User: A tyrosine on a strand, flanked by helices and loops, marks the site on this cobalamin biosynthesis protein, CbiX from Arcobacteraceae.

The target sequence is: MNSLILIAHGSRVEDSNNEVVSLIKRLKDKNKDENLCISYAFLELAEPSIEHSIKEQIKKGCKKIILLPYFLAQGKHVKVDIPNEINKYKDLHKNIEFVLLPHLGANDMIIDLILSNAKGKI

The starting nanobody is: QVQLQESGGGLVQAGGSLRLSCAASGRTSGIVIMGWFRQAPGKEREFVAAVDWVADITYNADSVKGRFTISRDNAKNTVSLQMNSLKPEDTAVYYCAAGSRNRRVREFADYWGQGTQVTVSS

In silico complex, binder last:
Amino acid sequence: MNSLILIAHGSRVEDSNNEVVSLIKRLKDKNKDENLCISYAFLELAEPSIEHSIKEQIKKGCKKIILLPYFLAQGKHVKVDIPNEINKYKDLHKNIEFVLLPHLGANDMIIDLILSNAKGKI
Amino acid sequence: QVQLQESGGGLVQAGGSLRLSCAASGRTSGIVIMGWFRQAPGKEREFVAAVDWVADITYNADSVKGRFTISRDNAKNTVSLQMNSLKPEDTAVYYCAAGSRNRRVREFADYWGQGTQVTVSS
Repeated sequence: MNSLILIAHGSRVEDSNNEVVSLIKRLKDKNKDENLCISYAFLELAEPSIEHSIKEQIKKGCKKIILLPYFLAQGKHVKVDIPNEINKYKDLHKNIEFVLLPHLGANDMIIDLILSNAKGKI
Repeated sequence: QVQLQESGGGLVQAGGSLRLSCAASGRTSGIVIMGWFRQAPGKEREFVAAVDWVADITYNADSVKGRFTISRDNAKNTVSLQMNSLKPEDTAVYYCAAGSRNRRVREFADYWGQGTQVTVSS
């Protein structure tokens, strides 16, 4: 069983965090892979934490945990904080495969998305 | 909008077990978290356990960790609390709770059940 964890920054503004929750609900509804669990975590200010989310996936029996930073730009959180957090759990759980993907904004499909959005308005 | 119905409370001897259930009805599609709080006489209501319905992640208060297990039955919109190794200090009214927004896990409740008494005798 594989797990995908979307990592968002977290916010004191509840509506911001609830946008992430809604996104995950929609991802789960669209997902057709029965061997893929989809979940989320927050880096700070909201629950679940990255640590808690990872522990719960391991408890479910997931052997591969894929982490996707839900960030548009590569700041300190993407470059340093998230990788350092994940490396800690790699060392603790050597029987689990951890895959840290590039942040969402690094995917070239973002270019097509931006252009498509603008084209619908012009 | 959401109605919560608890069942399974009662009197049990110390060291015994009890299983609480809570069924949600009404507009349940907006629920993102369900769980249990308890209130002993003369004390404030305290968090016991919760299930994040979106991430399928569980949370437990430290005081019940290892003894209580919360679980969800998605087909029935039901959460259950299996309480093992019960102690006299677990005596309380147990309230089912549900929330429609991501919040701190100890403060998630927007909707409350009527409560069910659990009494643990020496």

How are mutants judged?

Advisor: Each is compared with the baseline, the best design so far, with residues numbered sequentially along each chain. Every structure and effect comes from a model's prediction of the interface, not from measurement.

User: What does I to V at position 57 do? In the nanobody's CDR2, I57 rests against target P48, H52, S53 and E56.

Advisor: Predicted binding is improved, and this mutant becomes the baseline. V57 keeps all those contacts except S53, while binder A55 reaches target P48. The shorter side chain may let the loop settle closer, although hydrogen bonds to target Y40 and K28 are lost.

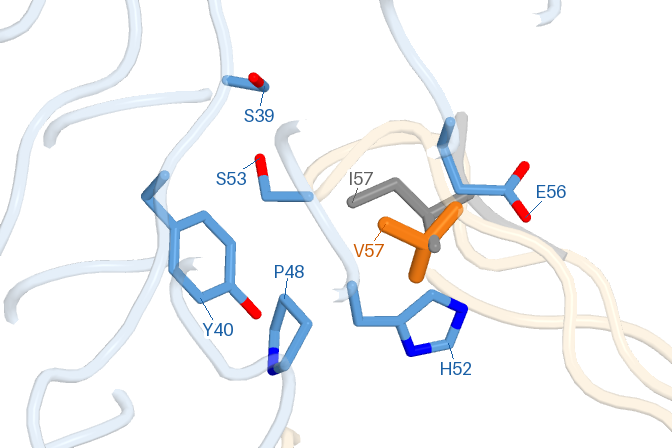
I to V at position 57 near target P48, H52 and E56, with the old side chain gray, the new one orange and target residues blue. Only one of the repeated predictions is pictured each time, with dashes for its possible hydrogen bonds; the text follows the consensus of the predictions, so the two can differ.

User: And T to L at position 58? Binder T58 makes backbone hydrogen bonds to target H52 and E56, plus a side-chain bond to E56.

Advisor: Predicted binding is essentially unchanged, so the baseline stands. Leucine replaces the side-chain bond with packing against E56. Both backbone bonds survive, which suggests they matter more than the hydroxyl.

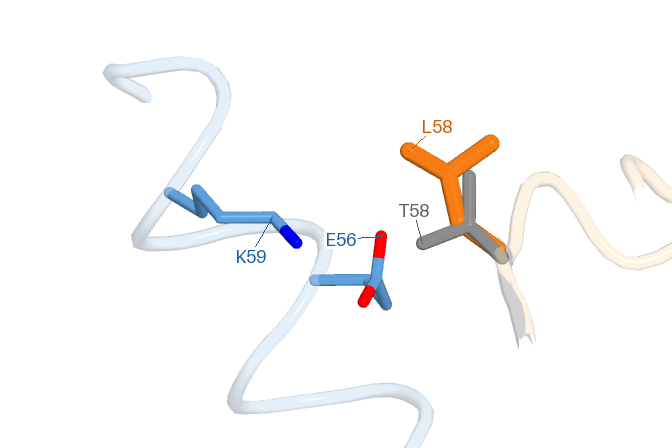
T to L at position 58, beside target E56 and K59.

User: Next door, Y59 lies against target E47 and H52. What about Y to M at position 59?

Advisor: The predicted effect is negative, and tyrosine stays. Methionine touches H52 but not E47. A broad ring probably spans the two better than a thin, flexible chain.

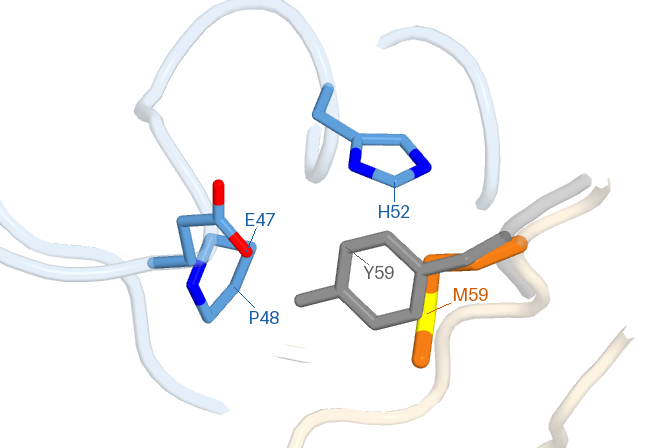
Y to M at position 59, with target E47, P48 and H52.

User: Take four mutations together: G to E at position 30, T to L at 58, G to S at 99 and N to L at 102. G30 in CDR1 grazes target K25, and T58 bonds to H52 and E56. In CDR3, G99 has no lasting contact, while N102 hydrogen-bonds to target N18, Y40 and the E47 backbone.

Advisor: The combination is predicted to improve binding, and all four enter the baseline. L102 keeps the backbone bond to N18 and nestles against target V21, Y40 and F42. E30 makes a backbone bond to K25, L58 leans on E56, and S99 stays out of contact. Covering a hydrophobic patch with leucine is a plausible explanation, but no single mutation can take the credit.

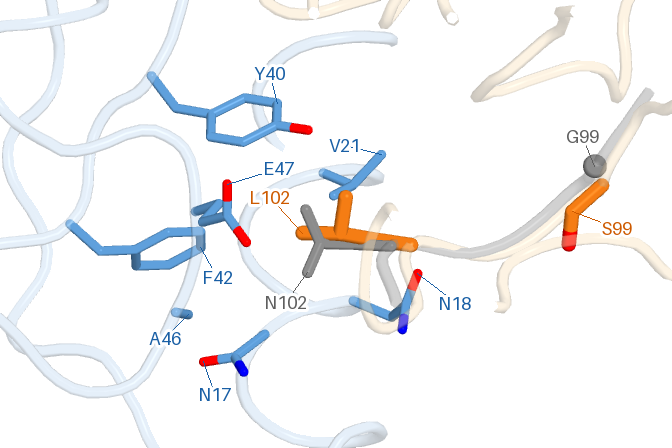
N to L at position 102 and G to S at 99, with target N18, V21, Y40 and F42.

User: With L102 against target V21, Y40 and F42, how does L to V at position 102 fare?

Advisor: Predicted binding is reduced, so leucine is kept. Valine touches target N17, N18 and V21 but neither aromatic ring, probably because it is too short.

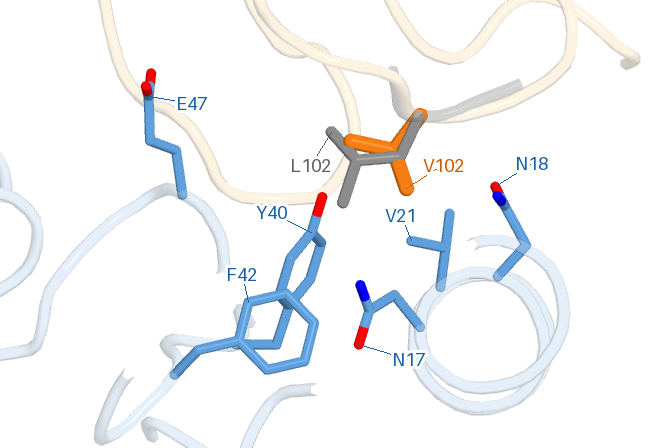
L to V at position 102, among target N17, N18, V21, Y40 and F42.

User: Back in CDR2, A55 sits against target Y40 and P48. What follows from A to R at position 55?

Advisor: The predicted effect is strongly negative, and alanine remains. The model cannot place this mutant reliably, so its contacts are unknown. A space that suits a methyl group may simply have no room for arginine.

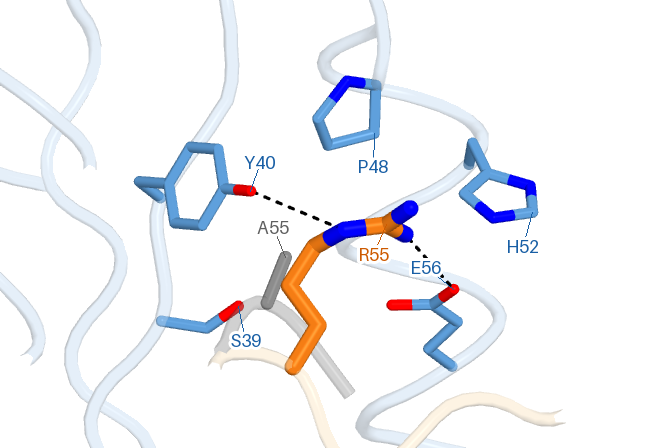
A to R at position 55, with target Y40, P48 and H52.

User: What about V to P at position 54? V54 contacts target V21, I24, K25 and Y40, with a backbone hydrogen bond to K28.

Advisor: Predicted binding is greatly reduced, and the baseline holds. Proline keeps the K28 bond but packs only against V21. Binder A55 also loses target P48, and L102 loses Y40, so the rigid ring may disturb the fit well beyond its own position.

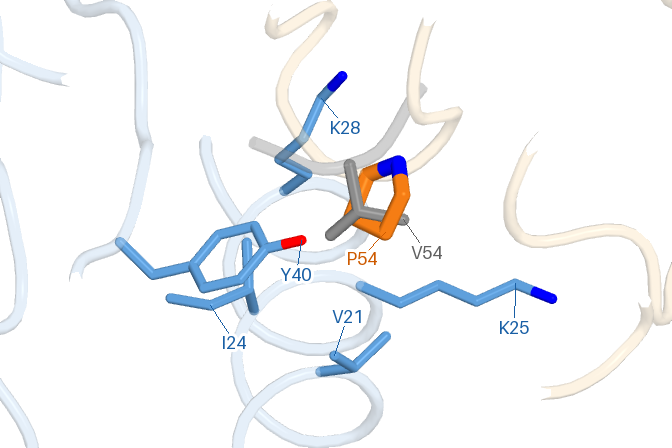
V to P at position 54, facing target V21, I24, K25, K28 and Y40.

User: How about L to F at position 102, where leucine covers target V21, Y40 and F42?

Advisor: This is predicted to impair binding and is not carried forward. Phenylalanine keeps the backbone bond to N18 but leaves all three, lying against target E47 instead. Together with valine, it suggests that the patch needs a particular size and shape as well as hydrophobicity.

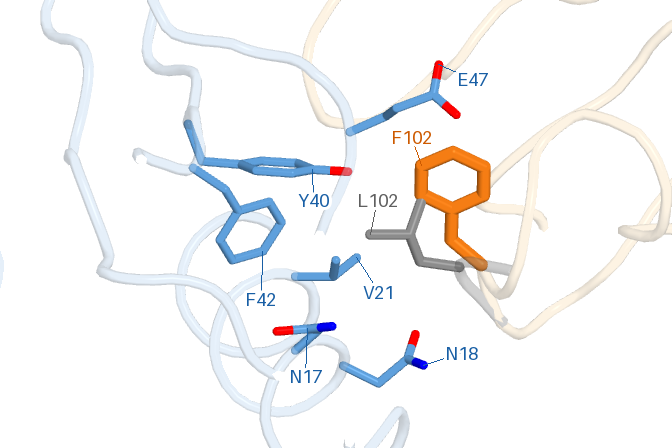
L to F at position 102, with target V21, Y40, F42 and E47.

User: In CDR1, I31 only brushes target K25. What does I to P at position 31 do?

Advisor: The predicted effect is about neutral, and isoleucine stays. Proline makes no persistent target contact, but there is apparently little to lose here.

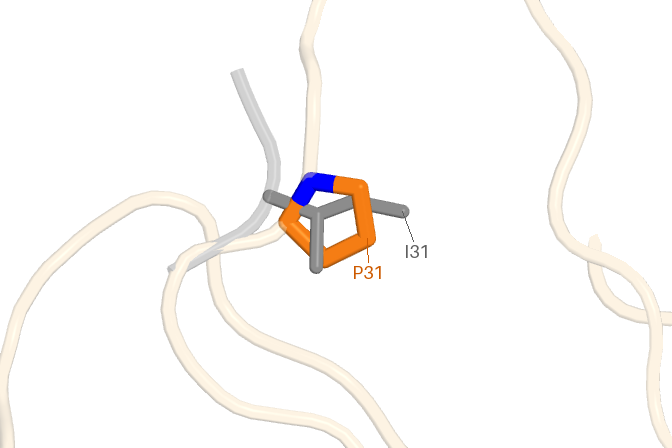
I to P at position 31, with no target residue near enough to draw.

User: And V to L at position 54, where valine meets target V21, I24, K25 and Y40?

Advisor: Predicted binding is reduced, so valine is retained. Leucine gives up all four contacts and lies against target K28, keeping the backbone bond there, while binder D56 loses its salt bridge to K28. Compact valine seems to fit this hollow in a way that neither leucine nor proline can.

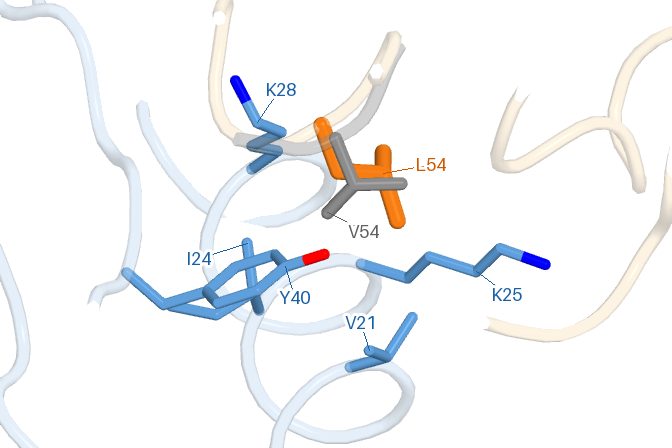
V to L at position 54, with target V21, I24, K25, K28 and Y40.

User: L58 touches target E56 and makes a backbone bond to H52. What happens with L to R at position 58?

Advisor: Predicted binding is about the same, leaving the baseline in place. Arginine makes backbone bonds to both and a salt bridge to E56, but it also approaches the positive target K59. Attraction and repulsion may cancel, or the side chain may matter little, as the earlier threonine comparison suggests.

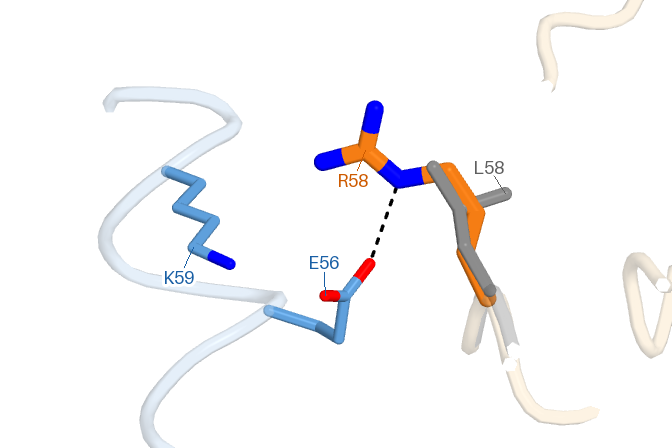
L to R at position 58, beside target E56 and K59.

User: In CDR3, V105 rests on target E47. What about V to H at position 105?

Advisor: There is no clear predicted effect, and valine stays. Histidine has no regular target contact, while binder R104 picks up packing and a backbone bond with target E14, which may compensate.

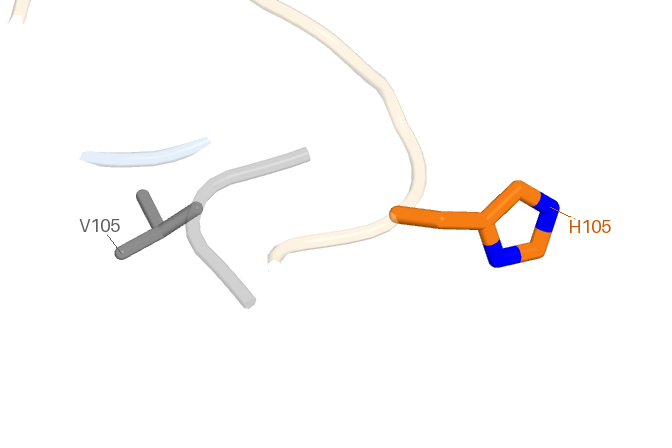
V to H at position 105, with the old binder overlaid on the new pose and no target residue close enough to draw.

User: How does A to L at position 55 do, given alanine's contacts with target Y40 and P48?

Advisor: It is predicted to impair binding severely and is set aside. No dependable pose emerges. Since charged arginine and nonpolar leucine both fare so poorly, bulk is the likely problem.

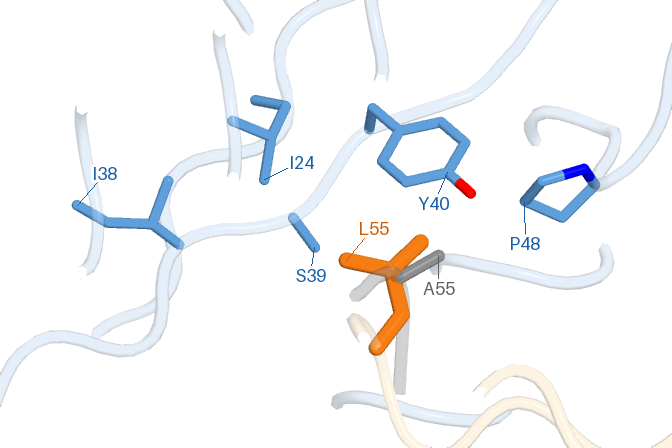
A to L at position 55, with target I24, I38, Y40 and P48.

User: V32 in CDR1 touches target V21. What does V to P at position 32 bring?

Advisor: The predicted effect is positive, and this mutant is the new baseline. Proline still touches V21. Binder W53 now lies against target K25, and S29 replaces E30 in a backbone bond to that lysine. Proline may hold the loop in a favorable shape, though its own contact does not explain the gain.

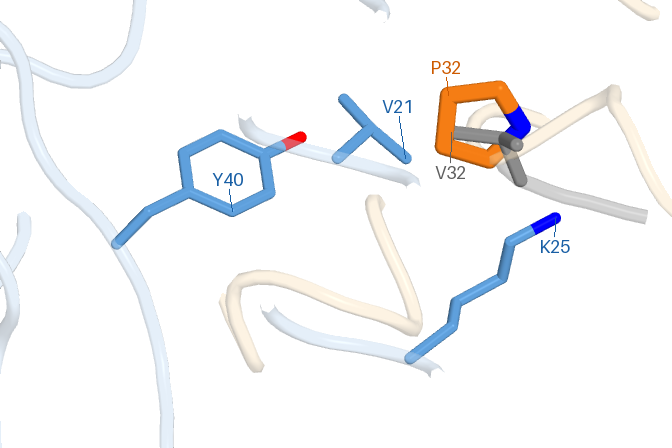
V to P at position 32, near target V21, K25 and Y40.

User: E30 now just skims target K25. What about E to D at position 30?

Advisor: Predicted binding is effectively unchanged, so glutamate remains. Aspartate skims K25 in the same way. With so little contact, the length of the acid probably matters little.

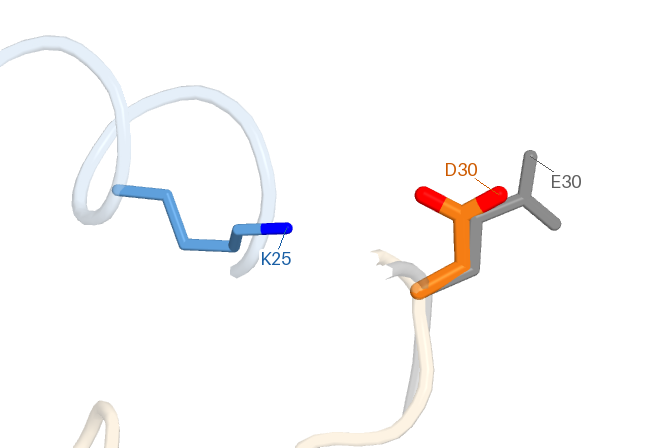
E to D at position 30, next to target K25.

User: Consider D to L at position 52, L to K at 58, Y to K at 59 and L to E at 102. Binder D52 hydrogen-bonds to target Y40, L58 makes backbone bonds to H52 and E56, and Y59 touches E47 and H52. L102 packs against N17, V21, Y40 and F42, with backbone bonds to E14 and E47.

Advisor: Predicted binding is sharply reduced, and none of these is kept. The pose is too uncertain to read. A charge on the hydrophobic patch, the missing aspartate and the missing tyrosine ring could each contribute, but their effects cannot be separated.

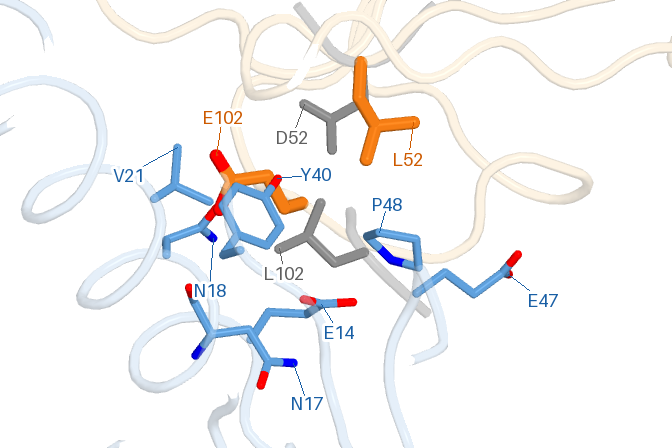
L to E at position 102 and D to L at 52, overlaid on the baseline pose with target V21, Y40 and E47.

User: R104 in CDR3 makes a backbone hydrogen bond to target E47. What does R to P at position 104 do?

Advisor: The predicted effect is negative, so arginine stays. Proline hardly reaches E47, and binder L102 loses target N17 and V21. Proline has no backbone NH to donate and restricts the loop, and either could explain the result.

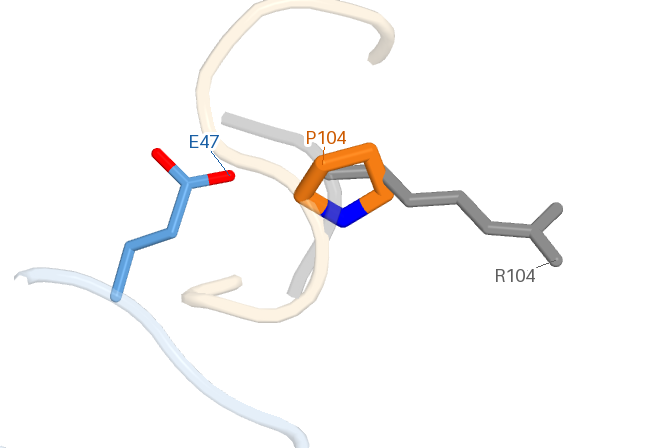
R to P at position 104, beside target E47.

User: What about A to L at position 55, L to M at 102, R to K at 103 and V to Y at 105? A55 touches target Y40 and P48, and L102 covers the patch around V21. R103 lies along target R12, E14 and A46, bonding to E14 and the L45 backbone. V105 packs against E47 and makes a backbone bond to it.

Advisor: This mutant is predicted to impair binding greatly, and the baseline stands. It has no trustworthy pose. Leucine at 55 has a similarly large effect alone, so little can be inferred about the other three.

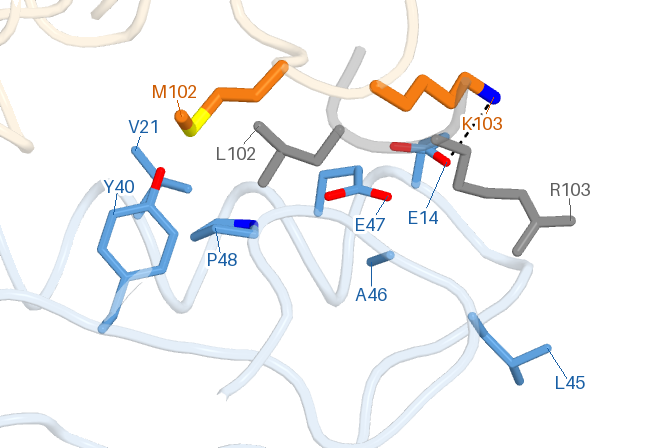
L to M at position 102 and R to K at 103, with target E14, V21, Y40 and E47.

User: Which design is best overall, and what does this target want?

Advisor: The best carries E30, P32, V57, L58, S99 and L102. Its predicted binding is greatly improved over the start, and its interface is modelled with confidence.

Its sequence is: QVQLQESGGGLVQAGGSLRLSCAASGRTSEIPIMGWFRQAPGKEREFVAAVDWVADVLYNADSVKGRFTISRDNAKNTVSLQMNSLKPEDTAVYYCAASSRLRRVREFADYWGQGTQVTVSS

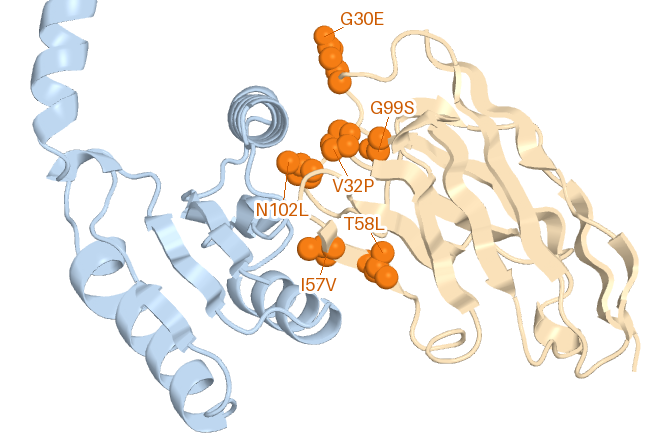
The final complex, with the target pale blue, the binder pale orange and side chains that differ from the start as orange spheres.

The predictions favor closely fitting nonpolar side chains around target V21 and Y40: valine at binder position 54, tiny alanine at 55, and leucine at 102, reaching F42. They also favor proline at 32, valine over isoleucine at 57, and tyrosine at 59 across target E47 and H52.

Polar contacts surround this core in the model. Binder D52 bonds to target Y40, D56 pairs with K28 and K60, and the CDR3 backbone bonds to E14, N18 and E47. Positions 30, 31, 58 and 105 tolerate the single mutations tried. The predictions argue against bulk at 55, proline at 54 or 104, leucine at 54, methionine at 59, and valine or phenylalanine at 102.